How do you grip a surface where an exposed strand asks for hydrogen bonds, oily side chains ask to be covered, and charges of both signs lie alongside? That is the problem posed by this site on a YacP-like NYN domain protein from the PVC group. All the structures and outcomes we will discuss are computed predictions, and real binding may differ.

Here is the target: MPIEWLIIDGYNVLHVVDELARLLRTDIHLARNRLVRMVEHTAHNMAPQTTIVFDGREAGTDDALTAKHLEIYFSPSNLSADTVIERLVCRFPRPEKIMVVTSDRAEHETVSSAGAQVMSSQEFVAKCQRDARKKPVKRTRPGQEPKLGDLFPDGL

And here is our starting minibinder, 64 residues long: QEITVFLNDGFYPLEVDLKDGESKTFYLESKGNYAEVYRKGDEYYVHLYVNNVPISIKFVEVKQ

Structure prediction before any mutation:
Amino acid sequence: MPIEWLIIDGYNVLHVVDELARLLRTDIHLARNRLVRMVEHTAHNMAPQTTIVFDGREAGTDDALTAKHLEIYFSPSNLSADTVIERLVCRFPRPEKIMVVTSDRAEHETVSSAGAQVMSSQEFVAKCQRDARKKPVKRTRPGQEPKLGDLFPDGL
Amino acid sequence: QEITVFLNDGFYPLEVDLKDGESKTFYLESKGNYAEVYRKGDEYYVHLYVNNVPISIKFVEVKQ
């Protein structure tokens, strides 16, 4: 079955990548932006529509954060991201065409019981990293970072 | 064209027909819950607000 909608638990995925988890503590806007840049290509290949859900603490919308065919959704301050994701799955007419990305066990069970497919955050990140390796790797700065050799500071 | 937004516990269809550079505000359940839709070229940019707090951004390809 082709997936129509990819729904990503934003912070759950972010915490799987050590560099991004550390960055979250010092610069949440940069951490979110880097997560979006890391996932956007793979997400677009997996589904025609993607939504990344973040917990709404310190919520704000930033046009620079979004990408084509990718929605950024901050949960209202009284709701958690997993609650928003559950509601999206339960309200969508074809939940079996939804793929949810999370490694939270309770969230996995809740959304799969509602009919959605689930991919672990670790598997999703690995897929993003494999997709990044299919492009020629370039130095990020000439003469400054010779042979860093990867698209993500903490990636493989 | 119909653009759907998710608010609280439901999907809300918006009927959108804007010219390039135009914008429109769609009030939902209450005056603090609304979507602002802006057209730039071949894209609609949709900003969703709950209790006057911005919670979502997306853009949708203009059809036609």

The binder's sixth strand pairs with the target, its Ile55 and Ile57 bonding backbone to backbone with target Phe74 and Ile72. Binder Phe6 and Phe11 cover a patch around target Leu88 and Arg91. Each step alters the running best and is compared with it.

We begin with F6H and L48W, and predicted binding is far weaker. Binder Phe6, on the first strand, lies against target Tyr73, Arg87, Leu88 and Arg91, while binder Leu48 only grazes Tyr73. The variant cannot be placed reliably. Histidine may be too polar or tryptophan too bulky, and we keep the starting design.

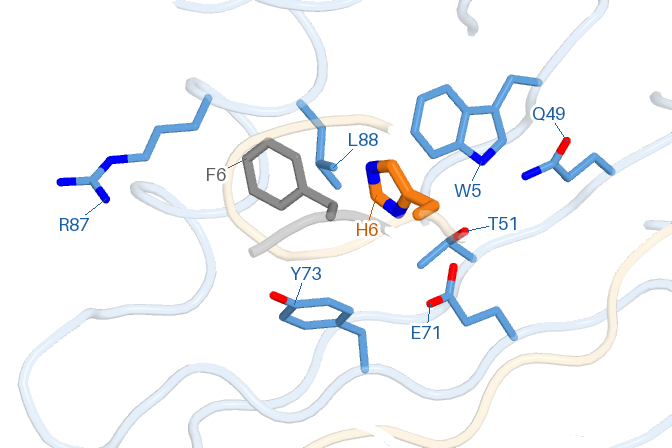
F6H is overlaid near target Tyr73, Arg87 and Leu88, with the old side chain gray, the new one orange and target residues blue. These views use one predicted model apiece and draw its polar contacts as dashes; the description keeps to bonds found in a majority of the models.

With G10E and V50L, predicted binding is stronger. Neither binder position had a steady contact before. Now Glu10, on the second strand, forms a salt bridge with target Arg91, and Leu50, on the fifth, reaches target Pro76. Binder Asp9 also pairs with target Arg87, although binder His47 loses its hydrogen bond to target Asp63. Charge matching and added nonpolar contact could each help, and both changes carry forward.

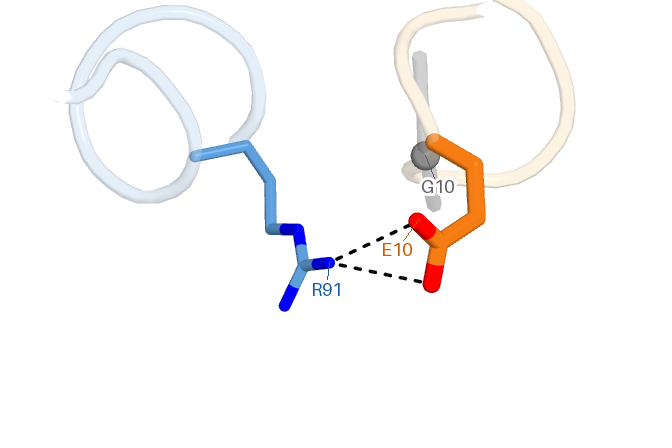
G10E is shown with target Arg91.

Next come F6A and F11H, which weaken predicted binding sharply. Binder Phe11 had rested on target Trp5, Leu88, Arg91 and Phe92, sharing the patch with binder Phe6. No dependable complex emerges, probably because removing one ring and making the other polar strips away hydrophobic cover.

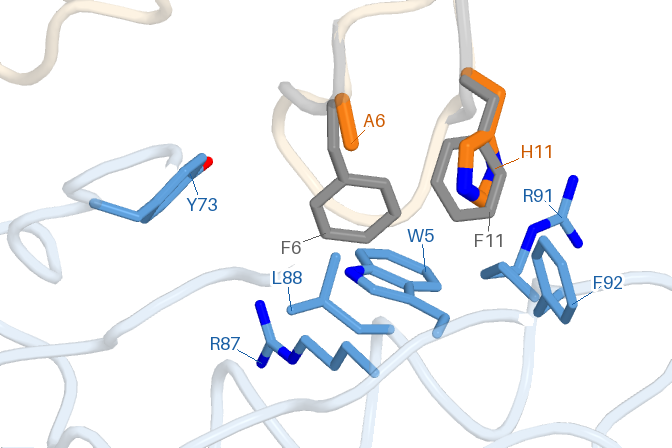
F6A and F11H are overlaid among target Trp5, Tyr73, Leu88, Arg91 and Phe92.

Pairing L7E with I57V makes predicted binding much weaker. Binder Leu7 had only brushed target Tyr73, while binder Ile57 paired with target Ile72. The new arrangement is uncertain. Valine can make the same backbone bonds, so the cost may come from its smaller size or from putting charge into the first strand.

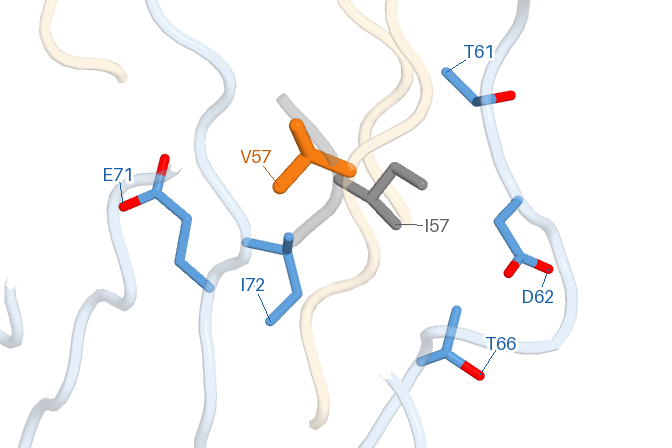
I57V is overlaid near target Thr61, Thr66 and Ile72.

After D9Q and V53Q, predicted binding is about the same. In its loop, binder Gln9 keeps aspartate's contact with target Arg87 and backbone hydrogen bond to Arg91, but loses the salt bridge. Binder His47 regains its bond to target Asp63, perhaps compensating, and position 53 stays free of steady contact. Neither change is kept.

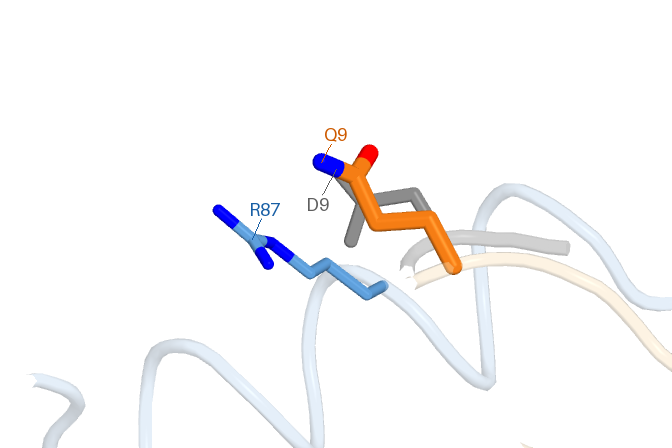
D9Q is shown with target Arg87.

Now take P54N alone: predicted binding is far weaker. Binder Pro54, on the sixth strand, had touched target Thr61, and with asparagine there is no trustworthy placement. That modest contact hardly explains so large a loss, though a polar residue with little liking for strands might unsettle the pairing.

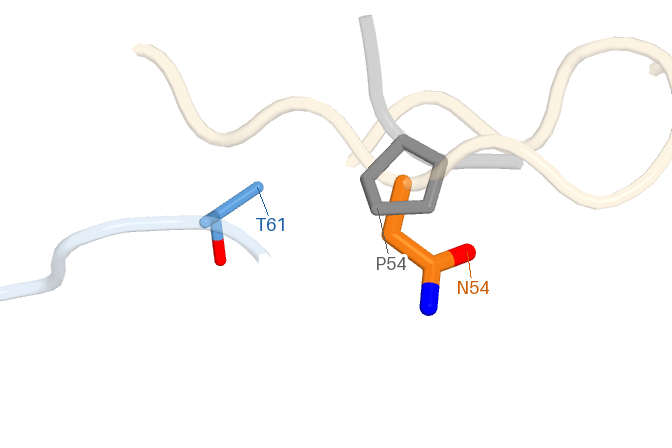
P54N is overlaid beside target Thr61.

The combination of F6Y and K58L gives much weaker predicted binding. Binder Phe6 had sat against target Leu88 and its neighbours, and binder Lys58 against target Glu71. The new contacts cannot be read with confidence. The added hydroxyl may be hard to bury, or the acid may miss its positive neighbour.

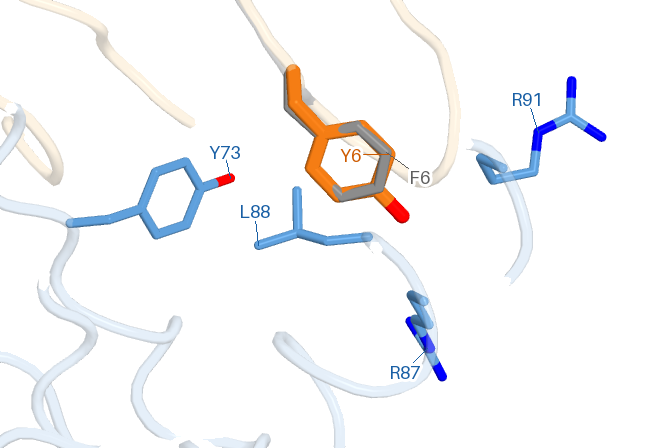
F6Y is overlaid among target Tyr73, Arg87, Leu88 and Arg91.

With F59T, predicted binding becomes far stronger. Binder Phe59, on the sixth strand, had leaned on target Lys68. Threonine instead makes a backbone-to-backbone hydrogen bond with target His69. Its hydroxyl is not part of that bond, so the likely advantage is a compact, beta-branched shape that lets the strand pairing extend. This becomes the running best.

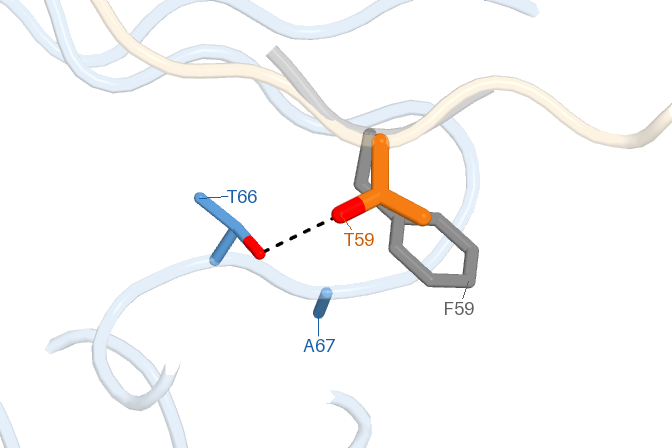
F59T is overlaid beside target Thr66 and Ala67.

Trying L7Y with V53Y leaves predicted binding weaker. Binder position 7 loses its light touch on target Tyr73, while the previously free position 53 just reaches target Ala59. Despite new contacts with target Thr66 and Leu70, the binder loses Phe6's hydrogen bond to Tyr73, Ser56's to Glu71, and Leu50's contact with Pro76. The larger rings may shift the fit.

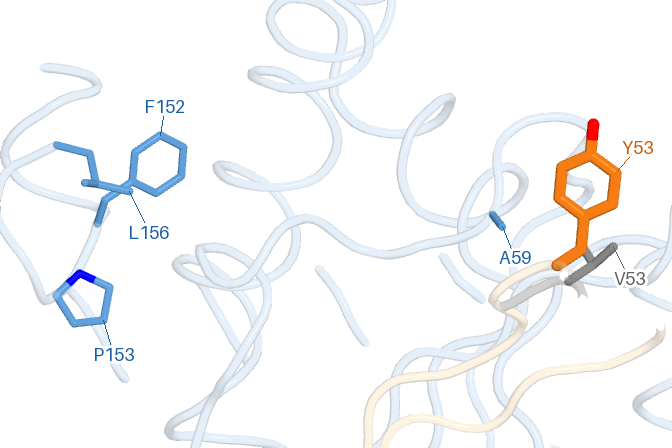
V53Y is shown with target Ala59, Phe152, Pro153 and Leu156.

Our next change is S56P, and predicted binding weakens greatly. Binder Ser56, in the middle of the pairing strand, had hydrogen-bonded to target Glu71 and the Ile72 backbone while touching Tyr73. No reliable complex remains. Proline lacks both the hydroxyl and a backbone NH, and probably distorts the strand.

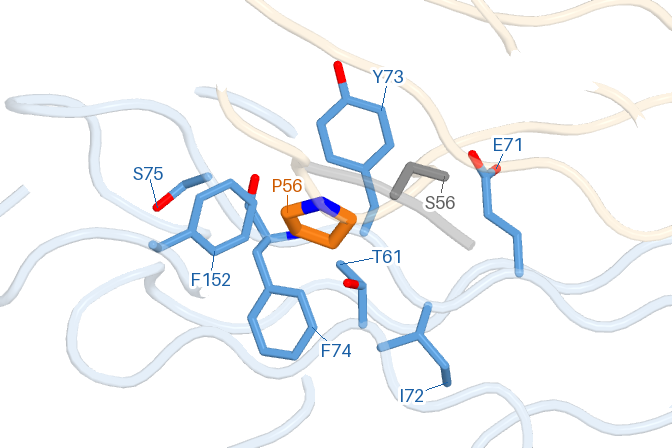
S56P is overlaid near target Glu71, Ile72, Tyr73 and Phe74.

Together, P54L and T59I strengthen predicted binding. Binder Leu54 only skims target Thr61, as proline did in the running best. Binder Ile59 keeps the backbone bond to target His69 and adds contact with Thr66, Ala67 and Lys68, while binder Glu43 gains a salt bridge to that lysine. Isoleucine plausibly offers threonine's branching with more nonpolar surface, but this step cannot divide the credit. We keep both changes.

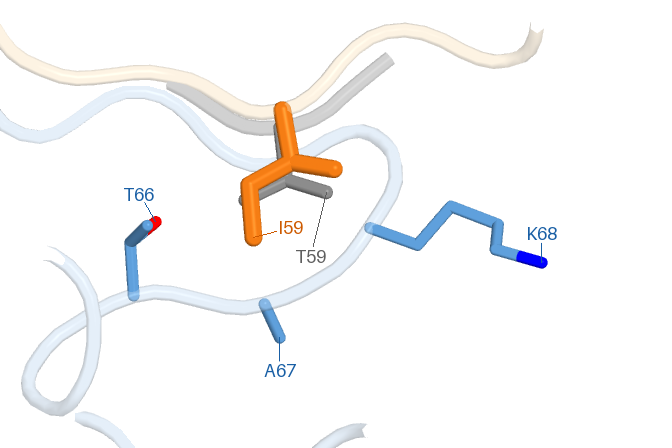
T59I is shown with target Thr66, Ala67 and Lys68.

For F11W, predicted binding is far weaker. Binder Trp11 still meets target Trp5 and Leu88, but gives up phenylalanine's contacts with Arg91 and Phe92. The patch seems to select for ring shape, so a bigger aromatic need not cover more of it.

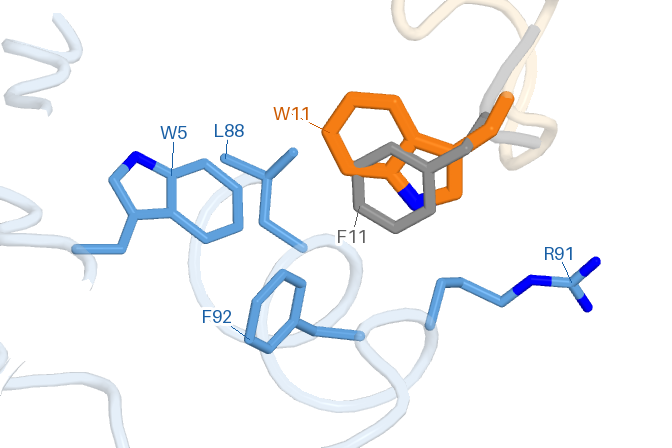
F11W is shown among target Trp5, Leu88, Arg91 and Phe92.

Introducing E10P and H47S makes predicted binding much weaker. In the running best, binder Glu10 pairs with target Arg91, and binder His47 once more hydrogen-bonds to target Asp63. The variant's placement is uncertain. Proline removes the charge and may bend the second strand, while serine may be too short to reach the aspartate.

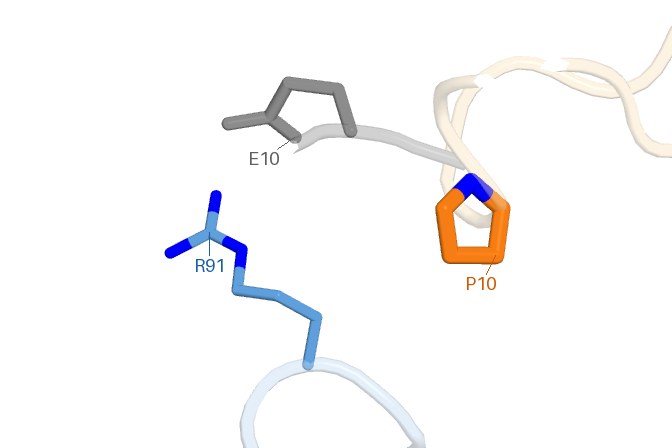
E10P is overlaid beside target Arg91.

On its own, H47E weakens predicted binding. Histidine had both touched and hydrogen-bonded to target Asp63, whereas binder Glu47 holds no steady contact, plausibly because the acids repel. Binder Glu43, Tyr45 and Ile57 also lose some packing.

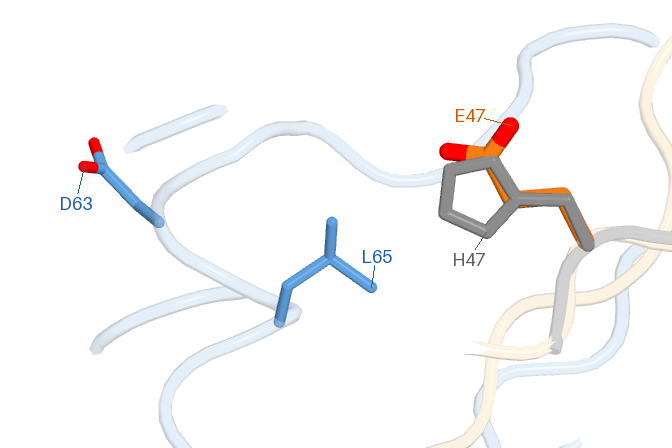
H47E is shown with target Asp63 and Leu65.

Next door, L48E makes predicted binding far weaker. Binder Leu48 had only grazed target Tyr73, but glutamate brings a negative charge close to target Glu71. Binder His47 loses its bond to target Asp63, and binder Tyr45 and Ile57 lose contacts too. Repulsion probably disturbs the surrounding interface.

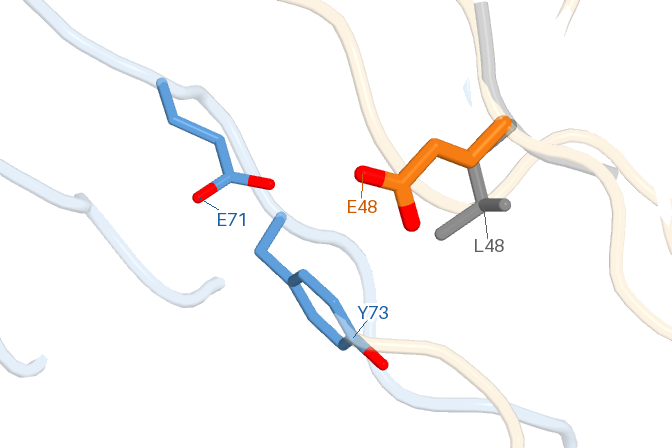
L48E is shown with target Glu71 and Tyr73.

With S56K, predicted binding is much weaker. Binder Ser56 had hydrogen-bonded to target Glu71 while nestled against it and Tyr73. Lysine looks like a natural partner for that acid, yet no convincing complex appears. There may be too little room for a long side chain.

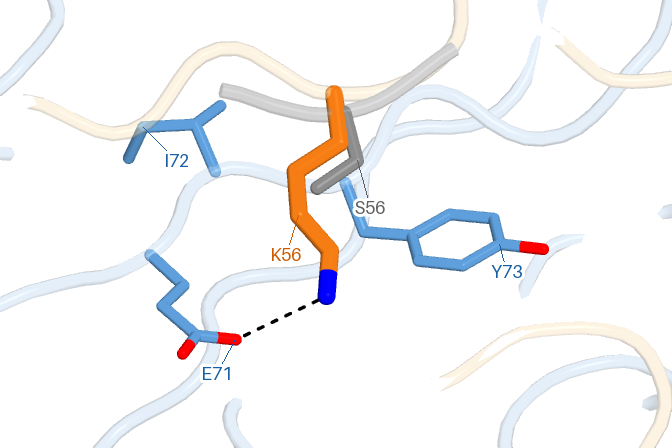
S56K is overlaid near target Glu71, Ile72 and Tyr73.

The best design overall therefore carries G10E, V50L, P54L and F59I. Its interface is modelled with confidence, and its predicted binding is far stronger than the starting design's.

Here is its sequence: QEITVFLNDEFYPLEVDLKDGESKTFYLESKGNYAEVYRKGDEYYVHLYLNNVLISIKIVEVKQ

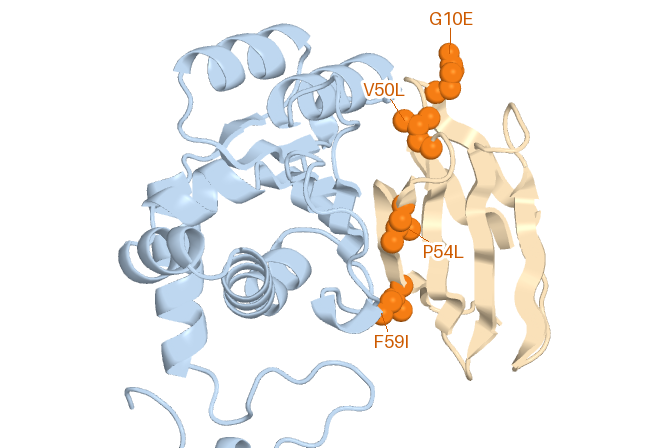
The final complex shows the target in pale blue and the binder in pale orange, with side chains that differ from the start as orange spheres.

So what does this target want? The predictions favor a binder strand that pairs through Ile55, Ile57 and position 59, with a small hydrogen-bonding serine at 56 and a beta-branched residue at 59. They favor phenylalanines at binder positions 6 and 11 over the patch around target Leu88, and leucine at 50 against target Pro76, although that leucine is never tested alone. Around this core, binder Glu10 and Glu43 meet target Arg91 and Lys68, and binder His47 meets target Asp63, while the charge on binder Asp9 appears dispensable.

On the binder, the predictions disfavor acids at 47 and 48, near the target's own acids, along with tryptophan at 11, asparagine at 54, and proline or lysine at 56.